Interviewer: The target is a bacterial DUF4878 domain-containing protein.

Target sequence: MKVVTMAGKGRFVFGLLATLALGGLAACDPGPSEVYYSMSTAAEMGDLDGFLAGFTKESQPLIKAQISLSEAYDQKADNPVRQLVFDSVDGVTTEDDSAILEVSSGGRNQKIKMIKTDDGWRIDTKVLAEYWEDLKKNR

Starting minibinder sequence: QKKRKKAIKVIKEFMKPKDVSAESKERLKRLIQQIFEEDEESRQDLDWELLVELQRILEESKKQ

Predicted complex (target, then binder):
């Protein structure tokens, strides 16, 4: 692998991911931002299984339905999951078994709630929908 | 038209197991109509709202 590319572009965010991969052997489980970056990477590559793996098993059928809808309204959706992810994680707040990720793409911002399950950190669509509804009430 | 039929088929399969309130069905129809009418930038936000609405409908059908 070429080091030059990593040195020039792997500033804090990507360097953190690489560090966790190397230095995290003792920790065993990836954190919420690592799970989200794995999903984002899978989405960029059109790896639907890798994208779905970031959701709880209960949520995956709903995500599959949404992917099918995306394909239905966009003929050029060779990569139907790319538009569902944001480019970067700007912040993470973890509290017990919940984490709030602040994500952004081209000036758009969103807050995504993840939960810690027996299989690791995951997005659960029920939990996420409830969280976003609560945000609307507190605004 | 074929894309629209496929989308309607997916929605019918998703809502088929249980009756869903007329209000929820109307919200979903309006949201999908917006998605088909909006440009790509606005569609990303609408895709996430679609996820939330599908989840609400799923929870509604489980409660019966």
């Amino acid at each position: 692998m070429k080091v030059v590319t990593m040195a020039g572009k792997g500033r804090f965010v990507f360097g953190l991911l690489a560090t966790l991969a190397l230095g995290g052997l003792a920790a065993c489980d990836p954190g919420p931002s690592e799970v989200y970056y794995s999903m984002s990477t899978a989405a960029e590559m059109g790896d639907l299984d890798g994208f779905l793996a970031g959701f709880t098993k209960e949520s995956q059928p709903l995500i599959k339905a949404q992917i099918s809808l995306s394909e239905a309204y966009d003929q050029k959706a060779d990569n139907p999951v790319r538009q569902l992810v944001f480019d970067s994680v700007d912040g993470v707040t973890t509290e017990d078994d919940s984490a709030i990720l602040e994500v952004s793409s081209g000036g758009r911002n969103q807050k995504i709630k993840m939960i810690k399950t027996d299989d690791g950190w995951r997005i659960d669509t029920k939990v996420l929908a409830e969280y976003w509804e609560d945000l609307k009430k507190n605004r | 038209q074929k894309k629209r039929k496929k989308a309607i088929k997916v929605i019918k399969e998703f809502m088929k197991p249980k009756d869903v309130s007329a209000e929820s069905k109307e919200r979903l129809k309006r949201l999908i109509q917006q998605i088909f009418e909006e440009d790509e930038e606005s569609r990303q936000d609408l895709d996430w709202e679609l996820l939330v609405e599908l989840q609400r409908i799923l929870e509604e059908s489980k409660k019966q």

Designer: The structures are computed, so every effect on binding is a prediction rather than a measurement.

Interviewer: The first mutant combines p.Lys3Met and p.Val52Asn. In the binder's first helix, Lys3 rests against target Ala72 and Tyr73; in its third, Val52 meets target Ala129 and Trp132. What happens?

Designer: The result is a predicted loss, so the starting design remains the parent sequence. The mutant has no reliable placement on the target. Polar asparagine may suit that nonpolar patch poorly, but either replacement could be responsible.

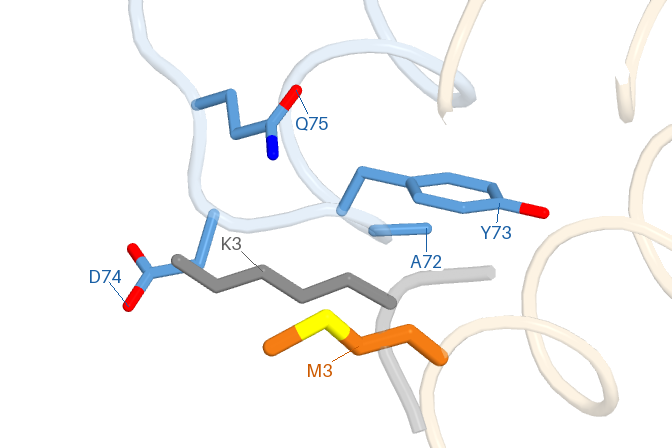
Binder p.Lys3Met near target Ala72 and Tyr73, with the old side chain gray, the new one orange and target residues blue. Dashes in these pictures mark polar contacts in a single prediction; the text counts only contacts that most of the models share.

Interviewer: Binder Gln55 lies against target Leu62, Thr125, Lys126 and Ala129, hydrogen-bonding to Thr125. What about p.Gln55Met?

Designer: That brings a predicted loss, and the bound arrangement becomes uncertain. Methionine has similar reach but lacks the amide, suggesting that the hydrogen bond matters. Gln55 stays.

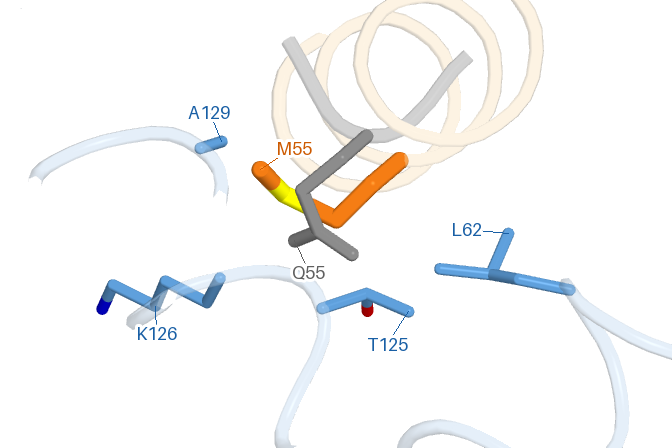
Binder p.Gln55Met with target Leu62, Thr125, Lys126 and Ala129.

Interviewer: Also in the third helix, Trp48 leans on target Trp132. How does p.Trp48Met fare?

Designer: It gives a large predicted gain and becomes the parent sequence. Met48 keeps the contact with target Trp132 and adds Gln83, while binder Val52 now reaches target Glu133. A slim, flexible side chain probably fits here more easily than a rigid double ring.

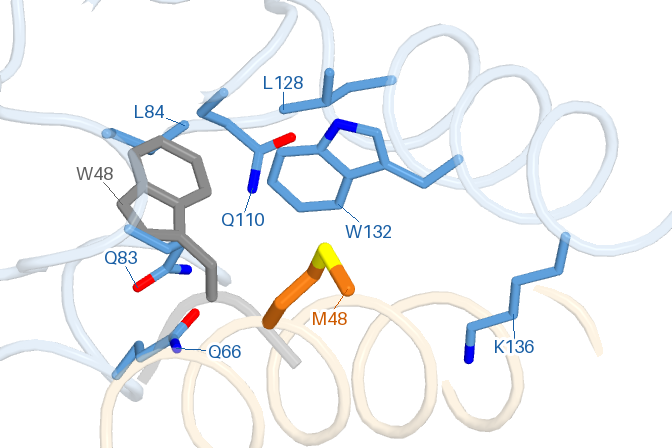
Binder p.Trp48Met with target Gln83, Trp132 and their neighbors.

Interviewer: Next come p.Met48Phe, p.Leu54Lys and p.Arg56His together. Met48 touches target Gln83 and Trp132, Leu54 touches target Leu62, and Arg56 forms a salt bridge with target Glu133.

Designer: A large loss is predicted, with no dependable complex, and none is kept. Restoring a ring at 48 or putting a charge beside target Leu62 could hurt, but the effects cannot be separated.

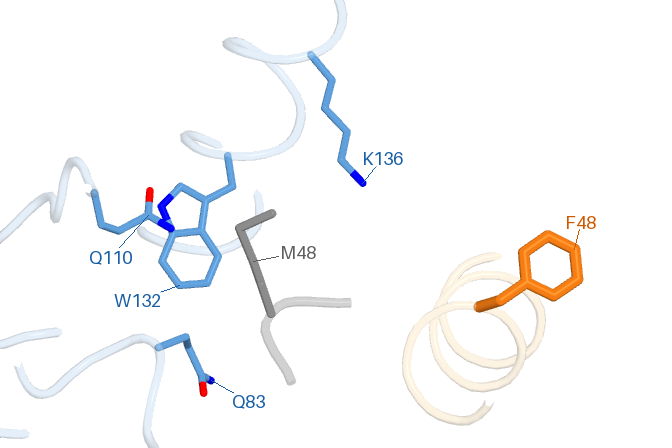
Binder p.Met48Phe, overlaid on the parent sequence's pose, near target Gln83 and Trp132.

Interviewer: What about p.Lys18Phe with p.Leu51Phe? Lys18 sits in a loop without lasting target contact, while Leu51, in the third helix, currently meets target Thr125 and Trp132.

Designer: The pair yields a predicted gain, and both carry forward. Phe51 spreads across target Leu62, Gln66, Thr125, Leu128, Ala129 and Trp132. Among other shifts, binder Gln44 hydrogen-bonds to the target Asn109 backbone, and binder Glu49 pairs with target Lys136. The ring at 51 plausibly fills a largely nonpolar hollow, though Phe18, still without steady contact, may contribute indirectly.

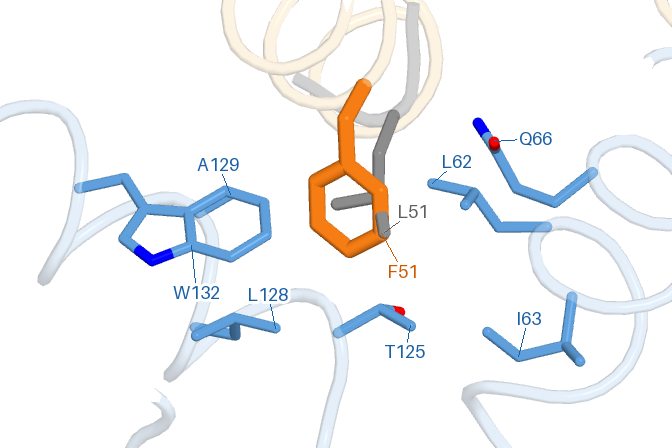
Binder p.Leu51Phe among target Leu62, Gln66, Thr125, Leu128 and Trp132.

Interviewer: Now take p.Glu40Asn, p.Leu50His and p.Glu59Asp. Loop residue Glu40 grazes target Arg108. In the third helix, Leu50 brushes target Leu69 and Tyr73, and Glu59 makes a salt bridge with target Lys126.

Designer: Together they cause a large predicted loss, leaving the parent sequence in place. No trustworthy pose emerges, and this mutant alone cannot show which replacement is responsible.

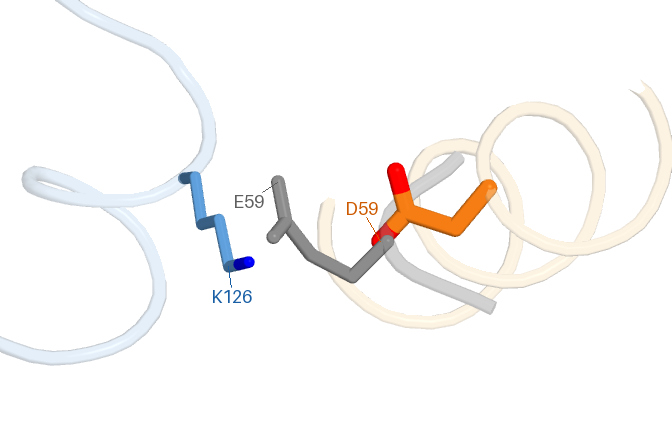
Binder p.Glu59Asp beside target Lys126.

Interviewer: And p.Val10Ala, p.Met48Trp and p.Gln55Glu? Val10, in the first helix, contacts target Ser68 and Leu69, Met48 meets target Trp132, and Gln55 hydrogen-bonds to target Thr125.

Designer: The predicted loss is large, the placement is unclear, and all are dropped. Tryptophan has already fared worse than methionine at 48, but a smaller residue at 10 and a charge at 55 may also cost something.

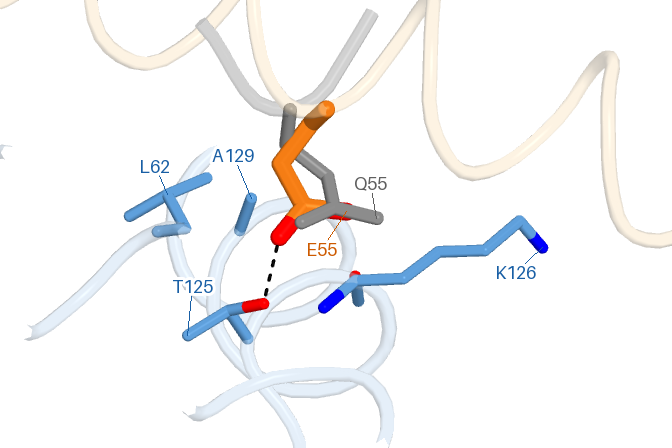
Binder p.Gln55Glu with target Leu62, Thr125, Lys126 and Ala129.

Interviewer: What does p.Leu50His do alone, given that Leu50 only skims target Leu69 and Tyr73?

Designer: It produces a large predicted loss, so Leu50 stays. His50 holds no steady contact. Binder Leu54 gains target Gln66, but binder Gln44 and Leu58 lose target Asn109 and Pro61, respectively. Leucine may support the binder's own helix packing. This replacement could also account for the earlier loss that includes it.

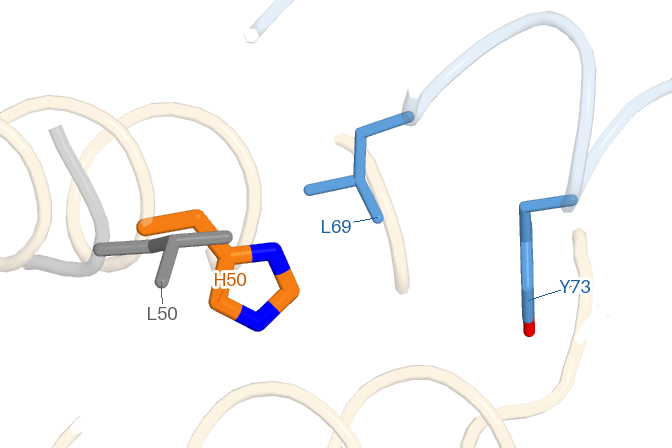
Binder p.Leu50His near target Leu69 and Tyr73.

Interviewer: Binder Pro17 is in a loop, with no persistent target contact. What follows from p.Pro17Glu?

Designer: A large predicted loss follows, and proline is retained. Glu17 does not engage the target either. Binder Leu58 loses target Pro61 and Leu62, although polar contacts appear elsewhere. The contacts do not readily explain so large an effect; perhaps proline's rigidity holds the loop in shape.

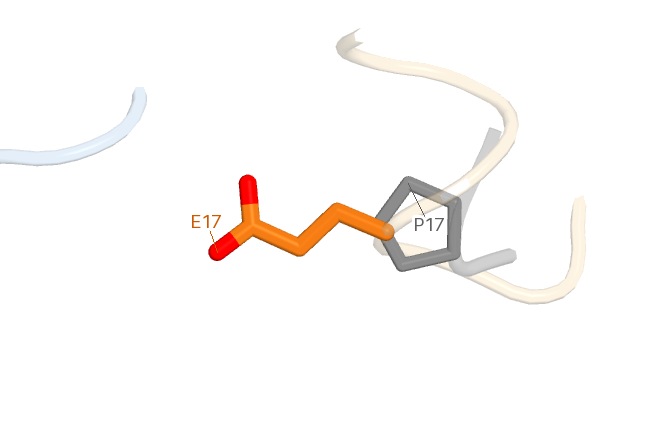
Binder p.Pro17Glu, with no target residue close enough to draw.

Interviewer: In the first helix, Phe14 sits against target Ala65. How about p.Phe14Gly?

Designer: That mutant shows a large predicted loss and no convincing bound structure, so Phe14 remains. Glycine removes the nonpolar surface and may also loosen the helix.

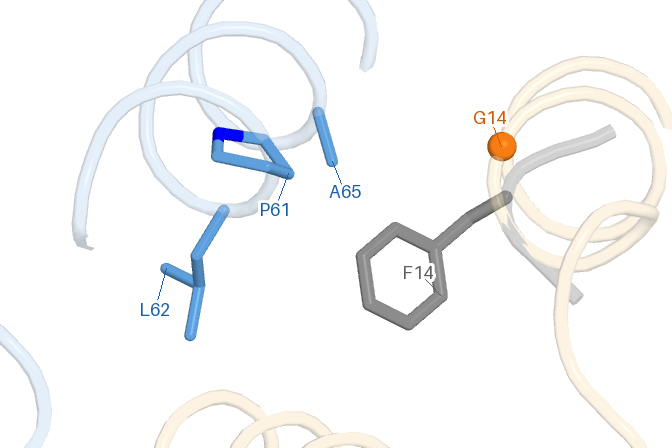
Binder p.Phe14Gly, overlaid on the parent sequence's pose, near target Pro61, Leu62 and Ala65.

Interviewer: Binder Arg56 has its salt bridge with target Glu133. What does p.Arg56Gly do?

Designer: Predicted binding is essentially unchanged, and the parent sequence stands. Gly56 makes no lasting contact, so the bridge seems dispensable, as charge pairs exposed to water often are.

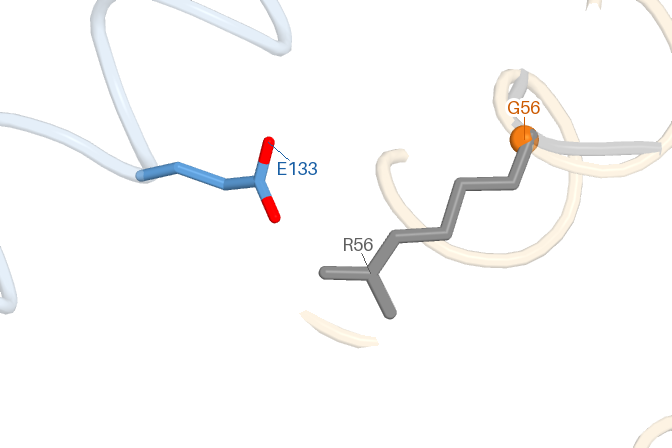
Binder p.Arg56Gly beside target Glu133.

Interviewer: Consider p.Lys12Glu, p.Gln44Leu and p.Leu58Ile. Lys12, in the first helix, has no steady target partner. In the third, Gln44 bonds to the target Asn109 backbone, and Leu58 touches target Pro61 and Leu62.

Designer: The prediction is about level, and none is adopted. Leu44 trades the hydrogen bond for glancing contacts with target Phe86, Arg108, Asn109 and Gln110. Ile58 keeps target Leu62, and Glu12 remains unengaged. The lost contacts look nonessential, unless opposing effects cancel.

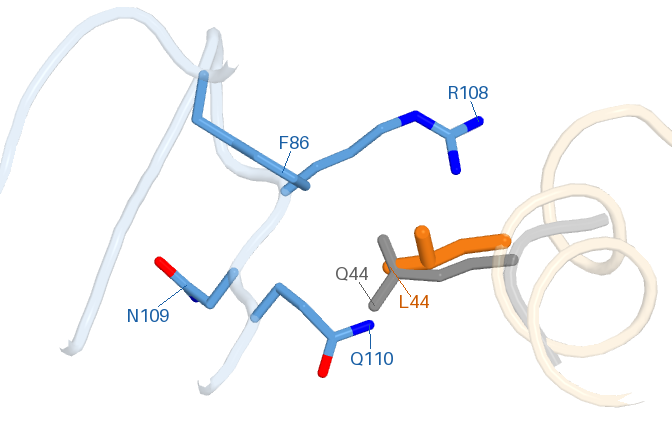
Binder p.Gln44Leu with target Phe86, Arg108, Asn109 and Gln110.

Interviewer: Binder Phe51 covers target Leu62, Gln66, Thr125, Leu128, Ala129 and Trp132. What happens with p.Phe51Met?

Designer: There is a predicted loss, so Phe51 stays. Met51 no longer reaches target Leu62 or Trp132, and polar contacts rearrange elsewhere. The broad ring apparently spans this patch better than a narrow chain.

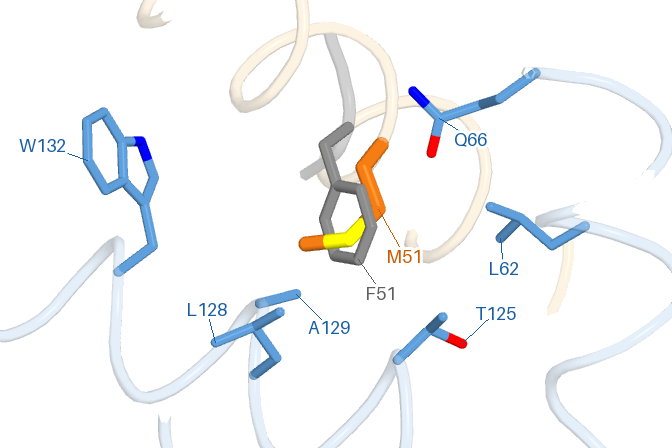
Binder p.Phe51Met among target Leu62, Thr125, Leu128 and Trp132.

Interviewer: Another mutant joins p.Phe36Leu, p.Glu40Asn and p.Glu59Asp. Phe36, in the second helix, contacts target Tyr73, Glu40 grazes target Arg108, and Glu59 forms the salt bridge with target Lys126.

Designer: This is a predicted gain, and the mutant becomes the parent sequence. Leu36 keeps target Tyr73, Asn40 has no stable contact, and Asp59 touches target Lys126 without the bridge. Target Pro61 meets binder Phe14 instead of Leu58, and binder Phe51 loses target Gln66. These contacts offer no clear explanation, and no single replacement can take the credit.

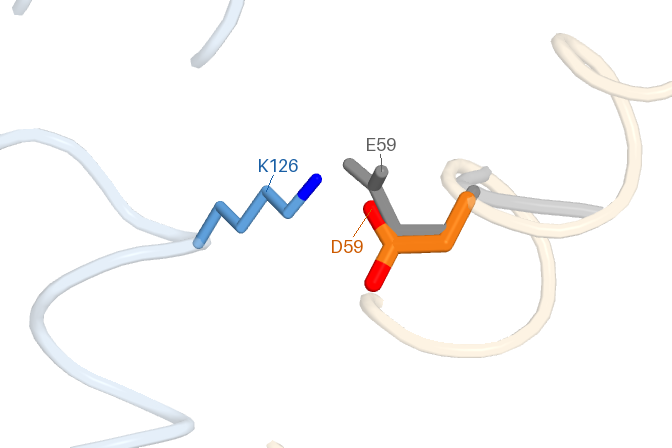
Binder p.Glu59Asp next to target Lys126.

Interviewer: What of p.Ile35Met, p.Glu49Val and p.Phe51Tyr? Ile35, in the second helix, meets target Tyr73, Glu49 pairs with target Lys136, and Phe51 spans the patch between target Leu62 and Trp132.

Designer: They give a large predicted loss without a reliable pose, and none carries forward. Burying tyrosine's hydroxyl could be costly, as could removing the charge at 49, but neither is isolated.

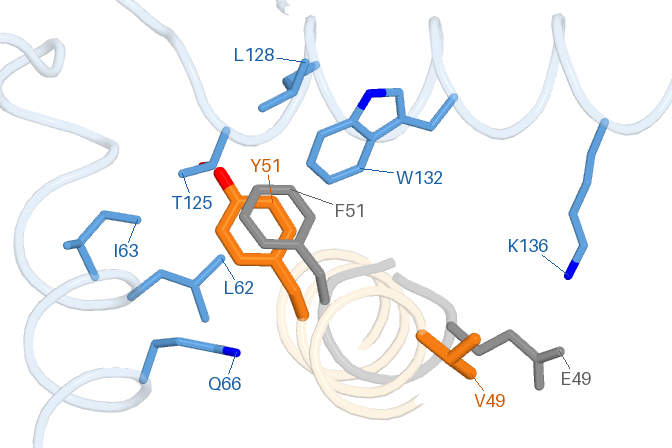
Binder p.Phe51Tyr and p.Glu49Val near target Leu62, Leu128, Trp132 and Lys136.

Interviewer: Binder Asp59 rests against target Lys126. How does p.Asp59Tyr compare?

Designer: It comes out as a predicted loss, and Asp59 is kept. Tyr59 adds contact with target Glu58 and hydrogen bonds to target Ser59 and Asp124. However, binder Phe51 loses target Leu128 and Trp132, and binder Glu49 loses its salt bridge. The new contacts may draw the helix away from more valuable packing.

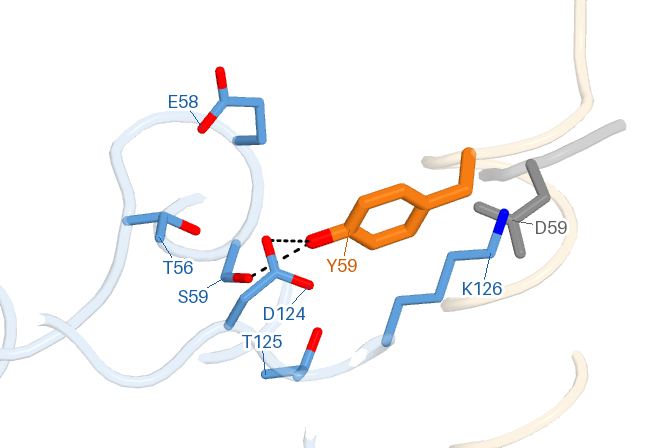
Binder p.Asp59Tyr with target Glu58, Ser59, Asp124 and Lys126.

Interviewer: And p.Leu36Phe with p.Gln55Leu? Leu36 touches target Tyr73, while Gln55 now hydrogen-bonds to both target Thr125 and the target Lys126 backbone.

Designer: A large loss is predicted, so the parent sequence holds. Phe36 still meets target Tyr73. Leu55 lies against target Leu62, Thr125 and Ala129, but the hydrogen bonds disappear. As with methionine at 55, the missing amide is a likely cause, though the reversal at 36 may contribute.

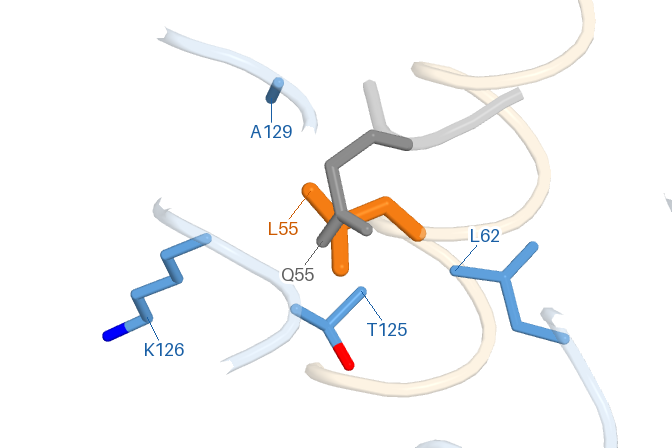
Binder p.Gln55Leu with target Leu62, Thr125, Lys126 and Ala129.

Interviewer: How about p.Phe14Tyr, p.Phe51Leu and p.Gln55His? Phe14 contacts target Pro61 and Ala65, while Phe51 and Gln55 share target Leu62, Thr125 and Ala129.

Designer: The outcome is a large predicted loss with no settled placement, and all are discarded. Less coverage at 51 and altered hydrogen bonding at 55 would fit earlier results; the effect of the hydroxyl at 14 is unknown.

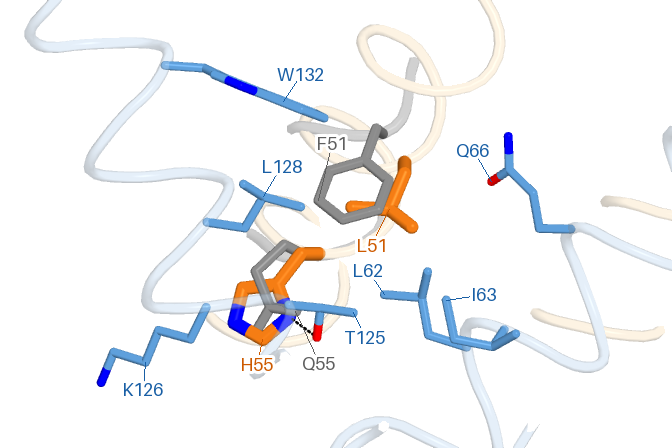
Binder p.Phe51Leu and p.Gln55His near target Leu62, Thr125, Lys126 and Trp132.

Interviewer: What happens with p.Val10Leu and p.Met48Tyr? Val10 lies against target Ser68 and Leu69, and Met48 against target Trp132.

Designer: The pair brings a large predicted loss and is not kept. Leu10 retains the same partners. Tyr48 contacts target Trp132 and Lys136 and hydrogen-bonds to target Glu133, but binder Glu49 loses its salt bridge and binder Val52 leaves target Ala129. A ring at 48 may again fit poorly, although extra bulk at 10 could also matter.

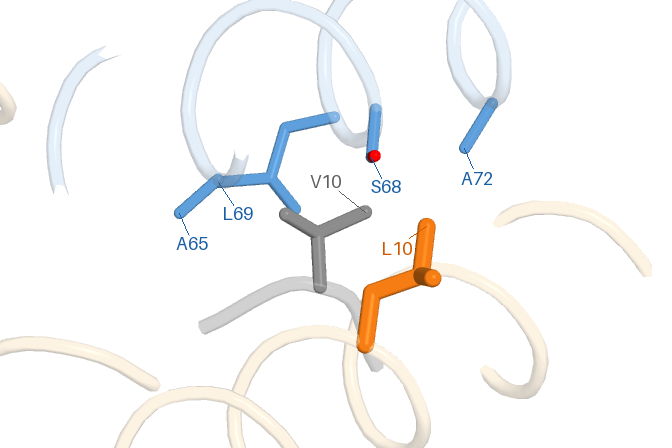
Binder p.Val10Leu with target Ala65, Ser68, Leu69 and Ala72.

Interviewer: Which design is best overall?

Designer: The one carrying p.Lys18Phe, p.Phe36Leu, p.Glu40Asn, p.Trp48Met, p.Leu51Phe and p.Glu59Asp. It shows a large predicted gain over the start, with a confidently modeled interface.

Final sequence: QKKRKKAIKVIKEFMKPFDVSAESKERLKRLIQQILEEDNESRQDLDMELFVELQRILDESKKQ

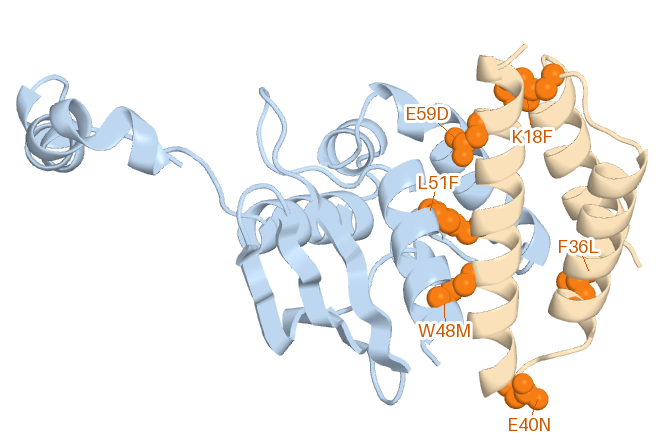
The final complex, with the target pale blue, the binder pale orange and side chains that differ from the start as orange spheres.

Interviewer: So what does this target want from a binder?

Designer: The predictions favor a third helix fitted closely to target Leu62 and the stretch from Thr125 to Trp132. On the binder, that means flexible methionine at 48, a broad phenylalanine ring at 51, and glutamine at 55 to hydrogen-bond with target Thr125 and the Lys126 backbone.

Nonpolar side chains complete the interface. Binder Val10, Ile11 and Phe14 cover the target helix from Pro61 to Leu69, while binder Ile35 and Leu36 meet target Tyr73. Binder Pro17 and Leu50 are worth keeping despite little direct contact, probably because they support the fold.

The predictions disfavor tryptophan at 48, and possibly other rings there, along with glycine at 14, histidine at 50 and removal of the amide at 55. Salt bridges from binder positions 56 and 59 appear optional, and extra contacts at the edge seem a poor trade for weaker packing around binder Phe51.